The starting design is a helical minibinder of 91 residues. It rests its second and third helices, and the loop between them, against a rhodanese-like domain-containing protein from Hydrotalea sp.

Target sequence: MKTFFLSGAIVIDVRTNTTYQKAHANGTTNIPFEQLKNAIPVLLQINRVYILVCETGASSSIAVNILRAAGIEAYNGGCWQQLNELLFC

Starting design: EKKYASREEKKEAFDKLREAANKINNKEIRSAATIIITIIANQAKPYPKNPRLVDLVDAFRNFLKSKGVDDPEIDKLLKELREAFRRQREQ

Folding the sequences together gives this model.
């Protein structure tokens, strides 16, 4: 994975809004998995690298494939708690 | 004075920006604007000196322009946020 703050990467948490509001990694943006396809046009326009996280990494793995199929550079960040400890220190 | 430098003033600007974006007639454009505003706010909250914040504001302005959205209140708020982020980067 690249050094994300220096490259301007954006972290997307694909959990439900309810779960996200209870606890999340600081600096992340919530786009629930079911809404991700609707966000694709704006993610393309921003033209940044995206890191996808969720509870366990399973949904974010699928989300990465959806974004990559649309031509978006995306990587699986896995569990949001582990990513927060590794990337936002 | 040099306003929009404080965390509370930037939060107010984002709230006004969301309110103005909610008036966009096209549902898809309105939804996309909300997403971009949220991305900028969440990047700015923990990392207010992040040099990419100005670029994100510019990307949002370009998005709205590409969709034919011409809203003077949105333009004013984005200009103010852009300047606030630029000044913080230089501190």
């Amino acid at each position: 994975m690249k050094t994300f703050f220096l490259s301007g990467a954006i972290v997307i948490d694909v959990r439900t809004n309810t779960t996200y509001q209870k606890a999340h990694a600081n600096g992340t943006t919530n786009i629930p998995f079911e809404q991700l396809k609707n966000a694709i046009p704006v993610l393309l326009q921003i033209n940044r690298v995206y890191i996808l996280v969720c509870e366990t990494g399973a949904s974010s793995s699928i989300a990465v494939n959806i974004l990559r199929a649309a031509g978006i550079e995306a990587y699986n960040g896995g569990c949001w708690q582990q990513l927060n400890e590794l990337l936002f220190c | 004075e040099k306003k929009y430098a404080s965390r509370e003033e930037k939060k107010e600007a984002f709230d006004k920006l969301r309110e103005a974006a909610n008036k966009i007639n096209n549902k898809e454009i309105r939804s996309a604007a909300t997403i971009i505003i949220t991305i900028i706010a969440n990047q700015a909250k923990p990392y207010p000196k992040n040099p990419r914040l100005v670029d994100l504001v510019d990307a949002f302005r370009n998005f709205l322009k590409s969709k034919g959205v011409d809203d003077p209140e949105i333009d004013k708020l984005l200009k103010e946020l852009r300047e606030a982020f630029r000044r913080q980067r230089e501190q």

Nothing here rests on a binding measurement; every structure and outcome is a computed prediction.

On the binder's second helix, Ala32, Ile35 and Ile36 gather around target Val42, while Ile39 lies against target Ile10 and Thr29. Asn42 hydrogen-bonds to target Thr29 and the backbone of target Thr28. The loop sets Tyr47 against target Phe5 and Phe88, and the third helix reaches target Gly8, Gln45 and Arg48. From here on, residues belong to the binder unless marked as the target's.

The first step is I35L, on the second helix. This variant is a keeper, predicted to bind far better, and it becomes the running best. Isoleucine touches target Ala39 and Val42; leucine keeps Val42 and trades Ala39 for Ile31. Leucine branches farther from the backbone, which probably fits this hydrophobic patch better and also suits a helix.

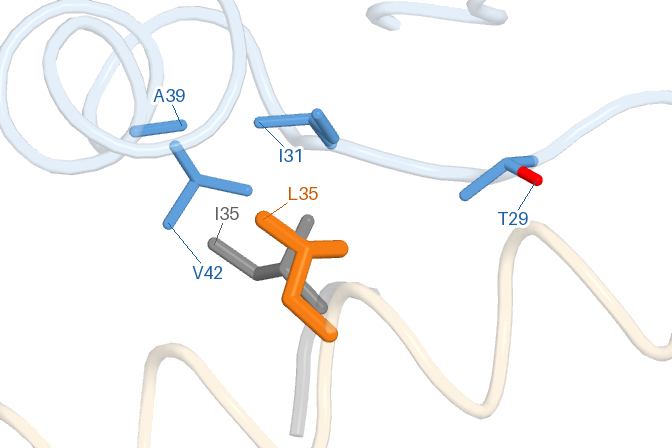
I35L beside target Ile31, Ala39 and Val42, with the old side chain gray, the new one orange and target residues blue. Each close-up shows one of several predicted models, with close polar atoms joined by dashes; a bond that most other predictions lack is treated as absent in the text.

Next come N42Q, Q43N, Y47G and A59F together. The bottom line is much poorer predicted binding, with no reliable placement on the target. The edits disturb Asn42's hydrogen bonds, Gln43's bond to the backbone of target Ala9, and Tyr47's contacts with target Lys2 and Phe5. Ala59 has no steady contact to lose. Hydrogen bonds are sensitive to side-chain length, but no single edit can be blamed.

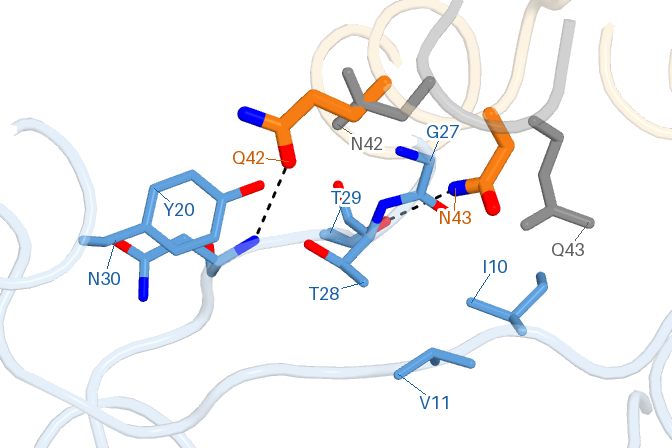
N42Q and Q43N near target Ile10, Gly27, Thr28 and Thr29.

The binder bearing L17A and Q43Y is predicted to engage the target far less tightly than the running best does. The model cannot place it with confidence. Tyrosine replaces a glutamine lying against target Phe5 and Ile10. Leu17, on the first helix, makes no lasting target contact, so shrinking it might act through the binder's own fold.

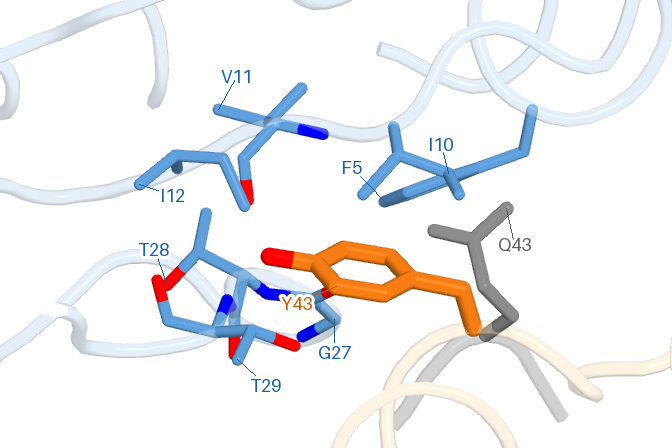
Q43Y, laid onto the earlier design's pose, near target Phe5 and Ile10.

Against the target, L56V with N62A makes for a much worse predicted binder. On the third helix, Leu56 touches target Arg48, whereas the shorter valine meets target Ile46. Position 62 only grazes target Gln45 either way. Gln43 also loses target Ile10, and Asn50 loses a hydrogen bond to the backbone of target Phe5, suggesting that the disturbance spreads.

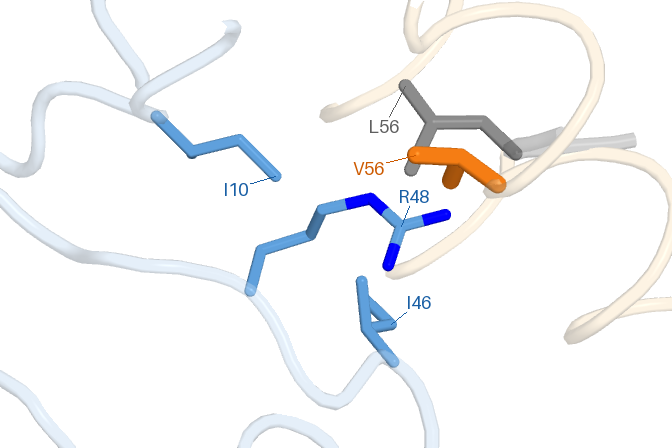
L56V among target Ile10, Ile46 and Arg48.

When L35E and Y47S enter the running best, predicted binding holds about steady, and neither is kept. Glu35 leaves the hydrophobic patch for target Thr29 and Asn30, and Ser47 gives up tyrosine's contacts with target Lys2 and Phe5. The binder sits differently, so this does not show that the original side chains are dispensable in the old pose.

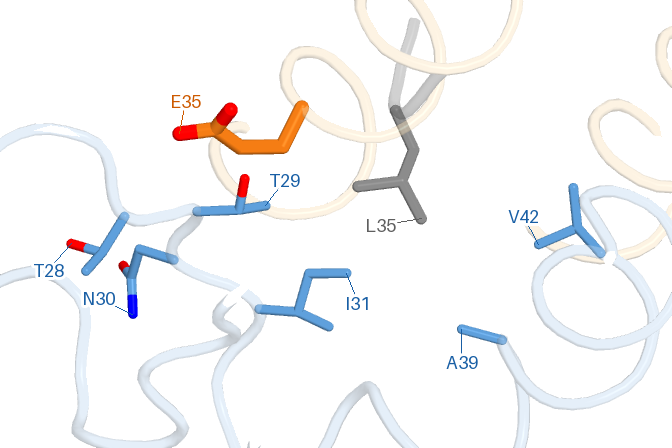
L35E near target Thr29, Asn30, Ile31 and Val42.

The next step combines A32H, I36F, R52V and D55E. This variant is a keeper, with better predicted binding, and all four edits carry forward. Where alanine only brushes target Val42, His32 rests on target Pro41 and Val42 and hydrogen-bonds to the backbone of target Asn38. Phe36 keeps target Val42 and Ile46 and adds Gln45.

On the third helix, Val52 removes a positive charge close to target Arg48 and packs against that residue. The longer Glu55 forms a salt bridge with the same arginine, which aspartate scarcely reaches. Gln43 loses its backbone hydrogen bond, and Leu56 shifts from target Arg48 to Ile46. Fuller packing and better-matched charges plausibly explain the gain, but the credit belongs to the group.

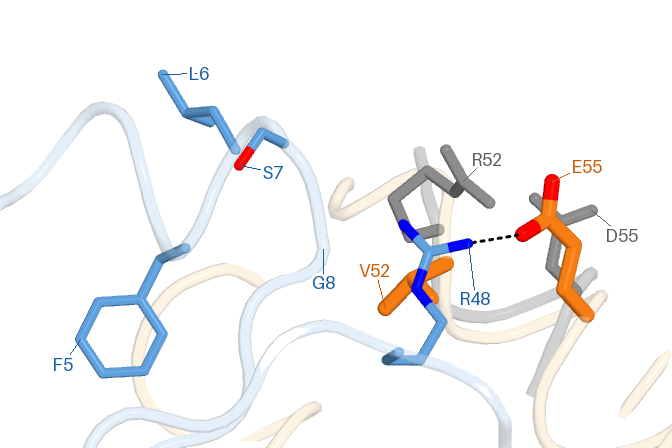
R52V and D55E near target Ser7, Gly8 and Arg48.

Then come T38D and S66Q. The bottom line is improved predicted binding, and both join the running best. Position 38 skims target Thr29 before and after, while Gln66 gains only a faint touch on target Gln45. These contacts do not explain the improvement.

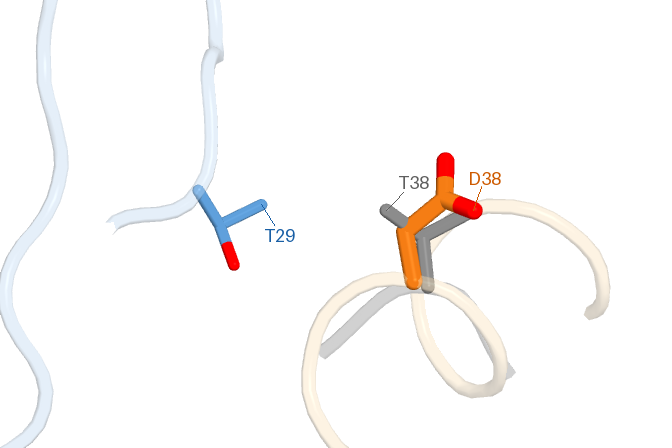
T38D beside target Thr29.

The binder bearing D38N, Y47F, A59L and F63E is expected to engage the target less tightly than the running best does. Asn38 remains marginal, Phe47 adds target Lys2 to the Phe5 contact, and Leu59 settles against target Ile46. However, Glu63 largely loses phenylalanine's packing on target Gln45, and Val52 slips off target Arg48. Those losses may outweigh the additions.

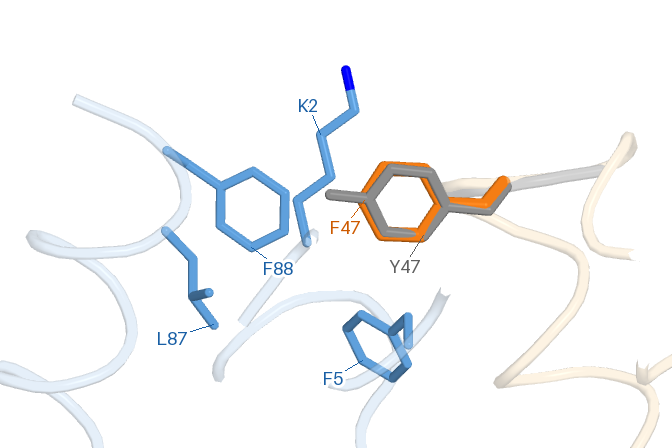
Y47F near target Lys2, Phe5 and Phe88.

Against the target, the combination of I39H, V52Y, A59H and Q66H makes for a far worse predicted binder. No dependable pose emerges. Ile39 normally nestles among target Ile10, Thr29 and Ile46, where a polar ring may fit poorly. That remains a guess, since rings also replace Val52, beside target Arg48, and the peripheral Ala59 and Gln66.

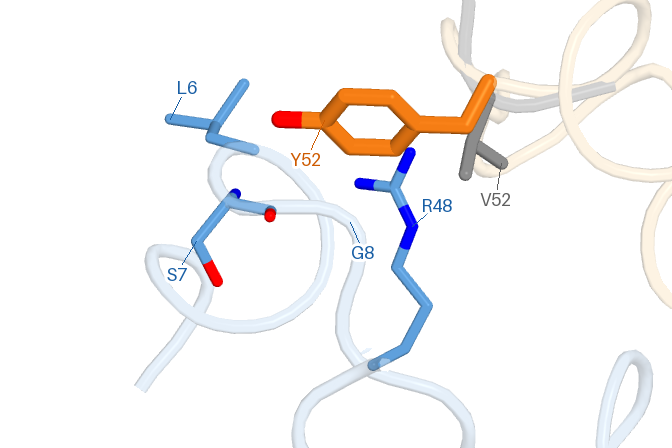
V52Y, laid onto the earlier design's pose, near target Gly8 and Arg48.

When P46G is introduced into the loop, predicted binding stays about level, and proline is retained. Its packing on target Gly27 and Phe88 gives way to light contact with target Asn26 and Gly27. Tyr47 picks up target Leu6, perhaps compensating.

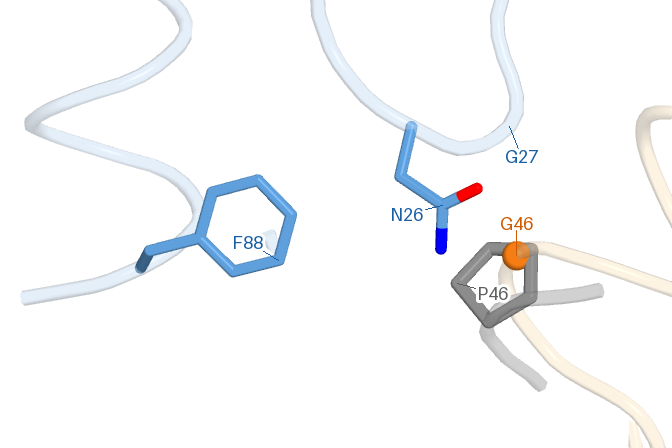
P46G beside target Asn26, Gly27 and Phe88.

The N42Y variant is one to drop, predicted to bind far worse. Tyrosine still touches target Thr29 but loses asparagine's hydrogen bonds to target Thr28 and Thr29. Ile39 also loses target Ile10, and a new bond from Gln43 to the backbone of target Gly27 does not rescue the design. This lone edit suggests that the site needs a compact polar side chain.

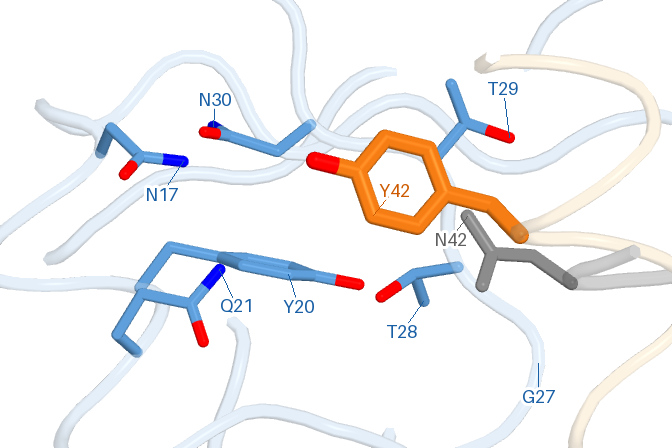
N42Y near target Gly27, Thr28 and Thr29.

The bottom line on I39R is much poorer predicted binding. The model finds no convincing arrangement for the complex. Isoleucine supplies a compact nonpolar surface to target Ile10, Thr29 and Ile46. Arginine would bring a long, charged group into that largely hydrophobic space, probably at a cost in both fit and lost hydration.

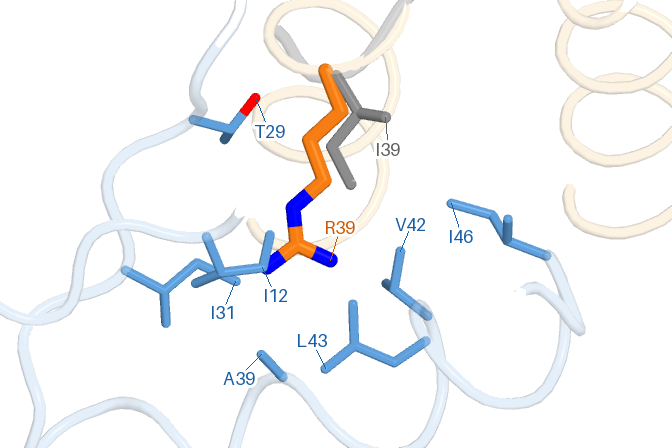
I39R, laid onto the earlier design's pose, near target Thr29, Ile31 and Ile46.

The binder bearing L56Y is predicted to engage the target much less tightly than the running best does. Yet tyrosine keeps leucine's contact with target Ile46, adds target Ile10 and Arg48, and hydrogen-bonds to the backbone of target Gly8. The contacts do not account for the decline, and they show that touching more of the target need not mean a better fit.

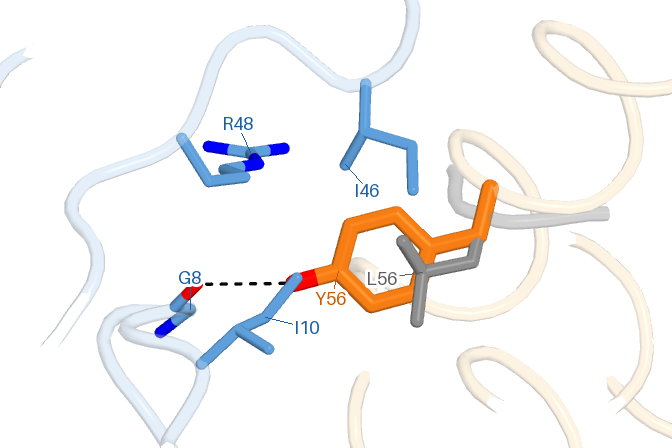
L56Y among target Gly8, Ile10, Ile46 and Arg48.

Against the target, L35K, V52I, E55I and L56D together make for a far worse predicted binder. Its position on the target is uncertain. Charges replace the leucines facing target Ile31, Val42 and Ile46, and Ile55 cannot form a salt bridge with target Arg48. Any of these could matter, and the milder change at 52 cannot be judged separately.

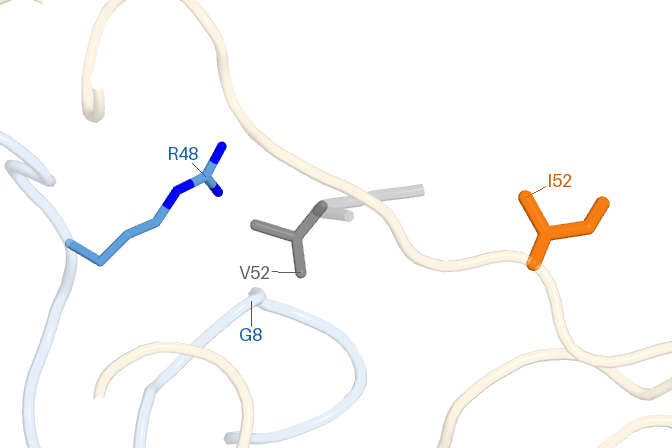
V52I, laid onto the earlier design's pose, near target Gly8 and Arg48.

When Q43Y and E90A are introduced, predicted binding is essentially unchanged, so neither is adopted. Tyr43 keeps glutamine's contact with target Ile10, and also lies against target Phe5 and hydrogen-bonds to its backbone. Position 90, on the fourth helix, has no steady contact either way. Tyrosine is tolerated here, which points to L17A in the earlier pairing, although the surrounding design has since changed.

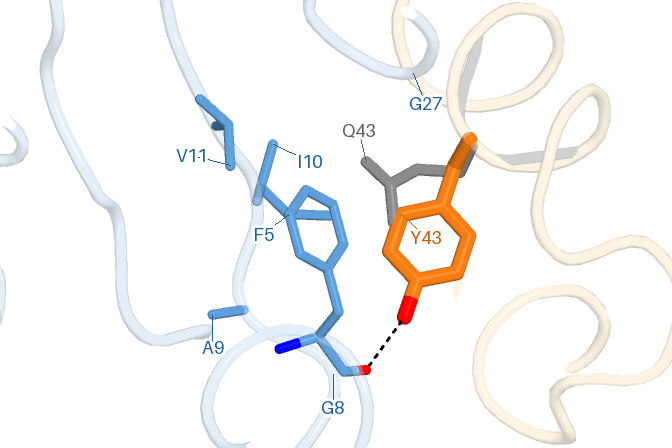
Q43Y near target Phe5 and Ile10.

The K45A variant brings no real gain or loss in predicted binding and is set aside. At the end of the second helix, lysine and alanine alike just brush target Asn26, so the long charged side chain seems to contribute little.

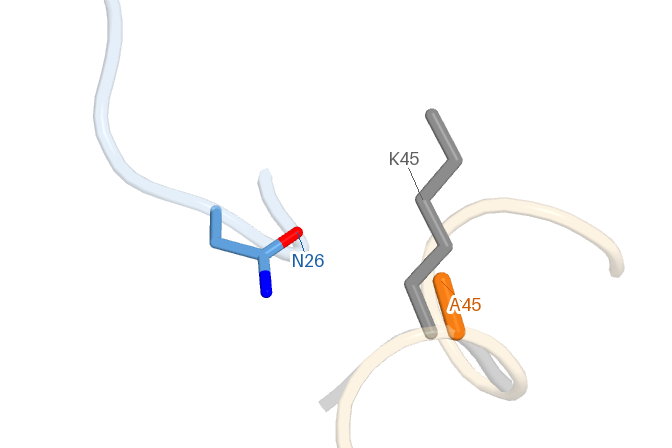
K45A beside target Asn26.

The next step pairs E55P with L56R. The bottom line is much poorer predicted binding. Proline removes the salt bridge to target Arg48 and may distort the third helix. Arg56 keeps target Ile46 and reaches target Ile10 and the Gly8 backbone, but brings positive charge close to target Arg48, which Val52 no longer touches. Attraction probably gives way to repulsion.

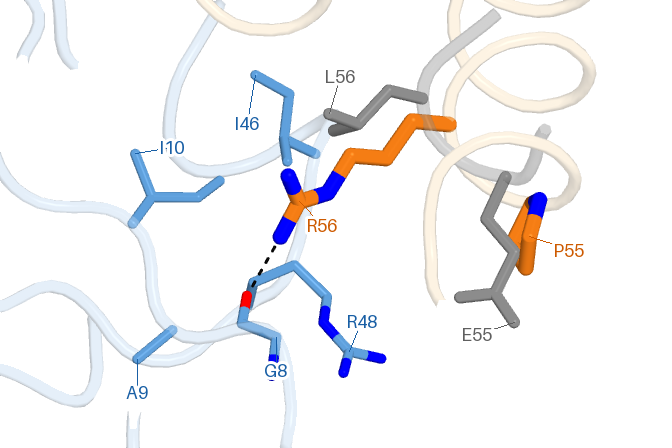
L56R and E55P near target Gly8, Ile10, Ile46 and Arg48.

The binder bearing F36H, I39S, Y47F and F63Y is expected to engage the target far less tightly than the running best does. It has no trustworthy pose. His36 and Ser39 make the surface facing target Ile10, Val42 and Ile46 more polar and less full. That seems likelier to hurt than the aromatic swaps beside target Phe5 and Gln45, though the step cannot separate them.

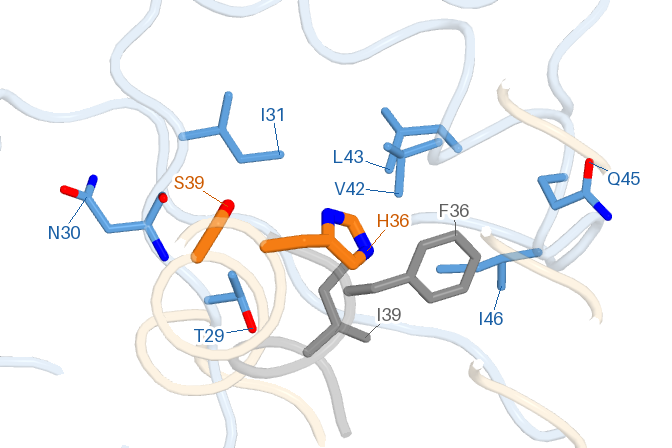
F36H and I39S, laid onto the earlier design's pose, near target Thr29, Val42 and Ile46.

Against the target, Q43T with V52W makes for a binder of about unchanged predicted strength, and the running best stands. Trp52 keeps target Arg48, spreads over target Leu6, Ser7 and Gly8, and hydrogen-bonds to the Leu6 backbone. Thr43 loses target Ile10, and Asn42 loses target Gly27. The gains and losses may cancel.

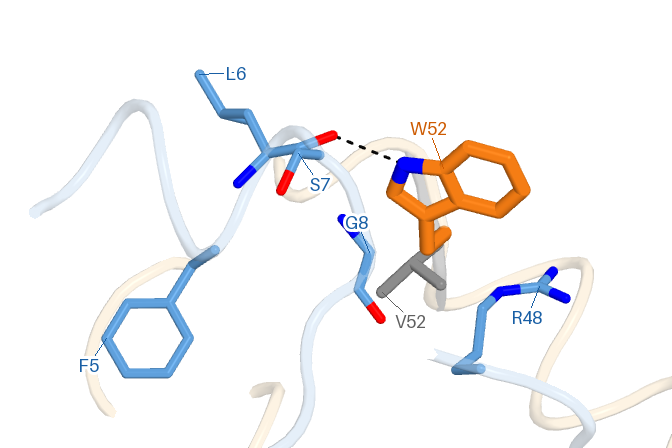
V52W near target Leu6, Ser7, Gly8 and Arg48.

The best design overall carries A32H, I35L, I36F, T38D, R52V, D55E and S66Q. Its interface is modelled with confidence, and it is predicted to bind far better than the start.

Final design: EKKYASREEKKEAFDKLREAANKINNKEIRSHATLFIDIIANQAKPYPKNPVLVELVDAFRNFLKQKGVDDPEIDKLLKELREAFRRQREQ

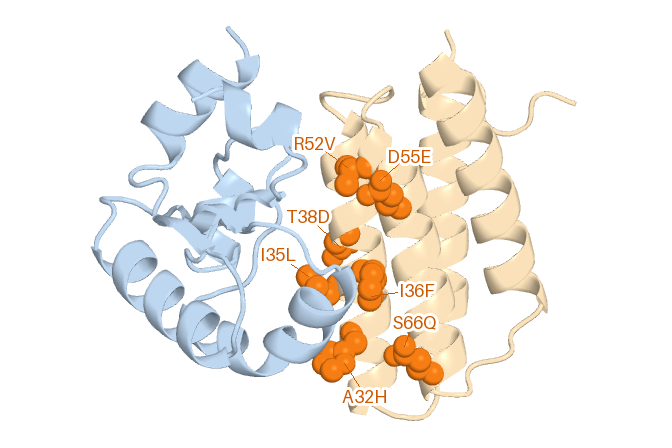
The final complex, with the target pale blue, the binder pale orange and side chains that differ from the start as orange spheres.

For this target, the predictions favor a nonpolar face over target Ile10, Ile31, Val42 and Ile46, built from Leu35, Phe36, Ile39 and Leu56, with His32 and Phe63 at its margins. They favor a small hydrogen-bonding amide at 42 for target Thr28 and Thr29. Near target Arg48, they favor an uncharged residue at 52 and glutamate at 55. Positions 43, 45 and 46 appear more forgiving.

The clearest things to avoid, each predicted to be costly on its own, are arginine at 39 and tyrosine at 42 or 56. The combined steps also caution against polar replacements at 39, any other tested substitute for Leu56, proline at 55 and positive charge beside target Arg48.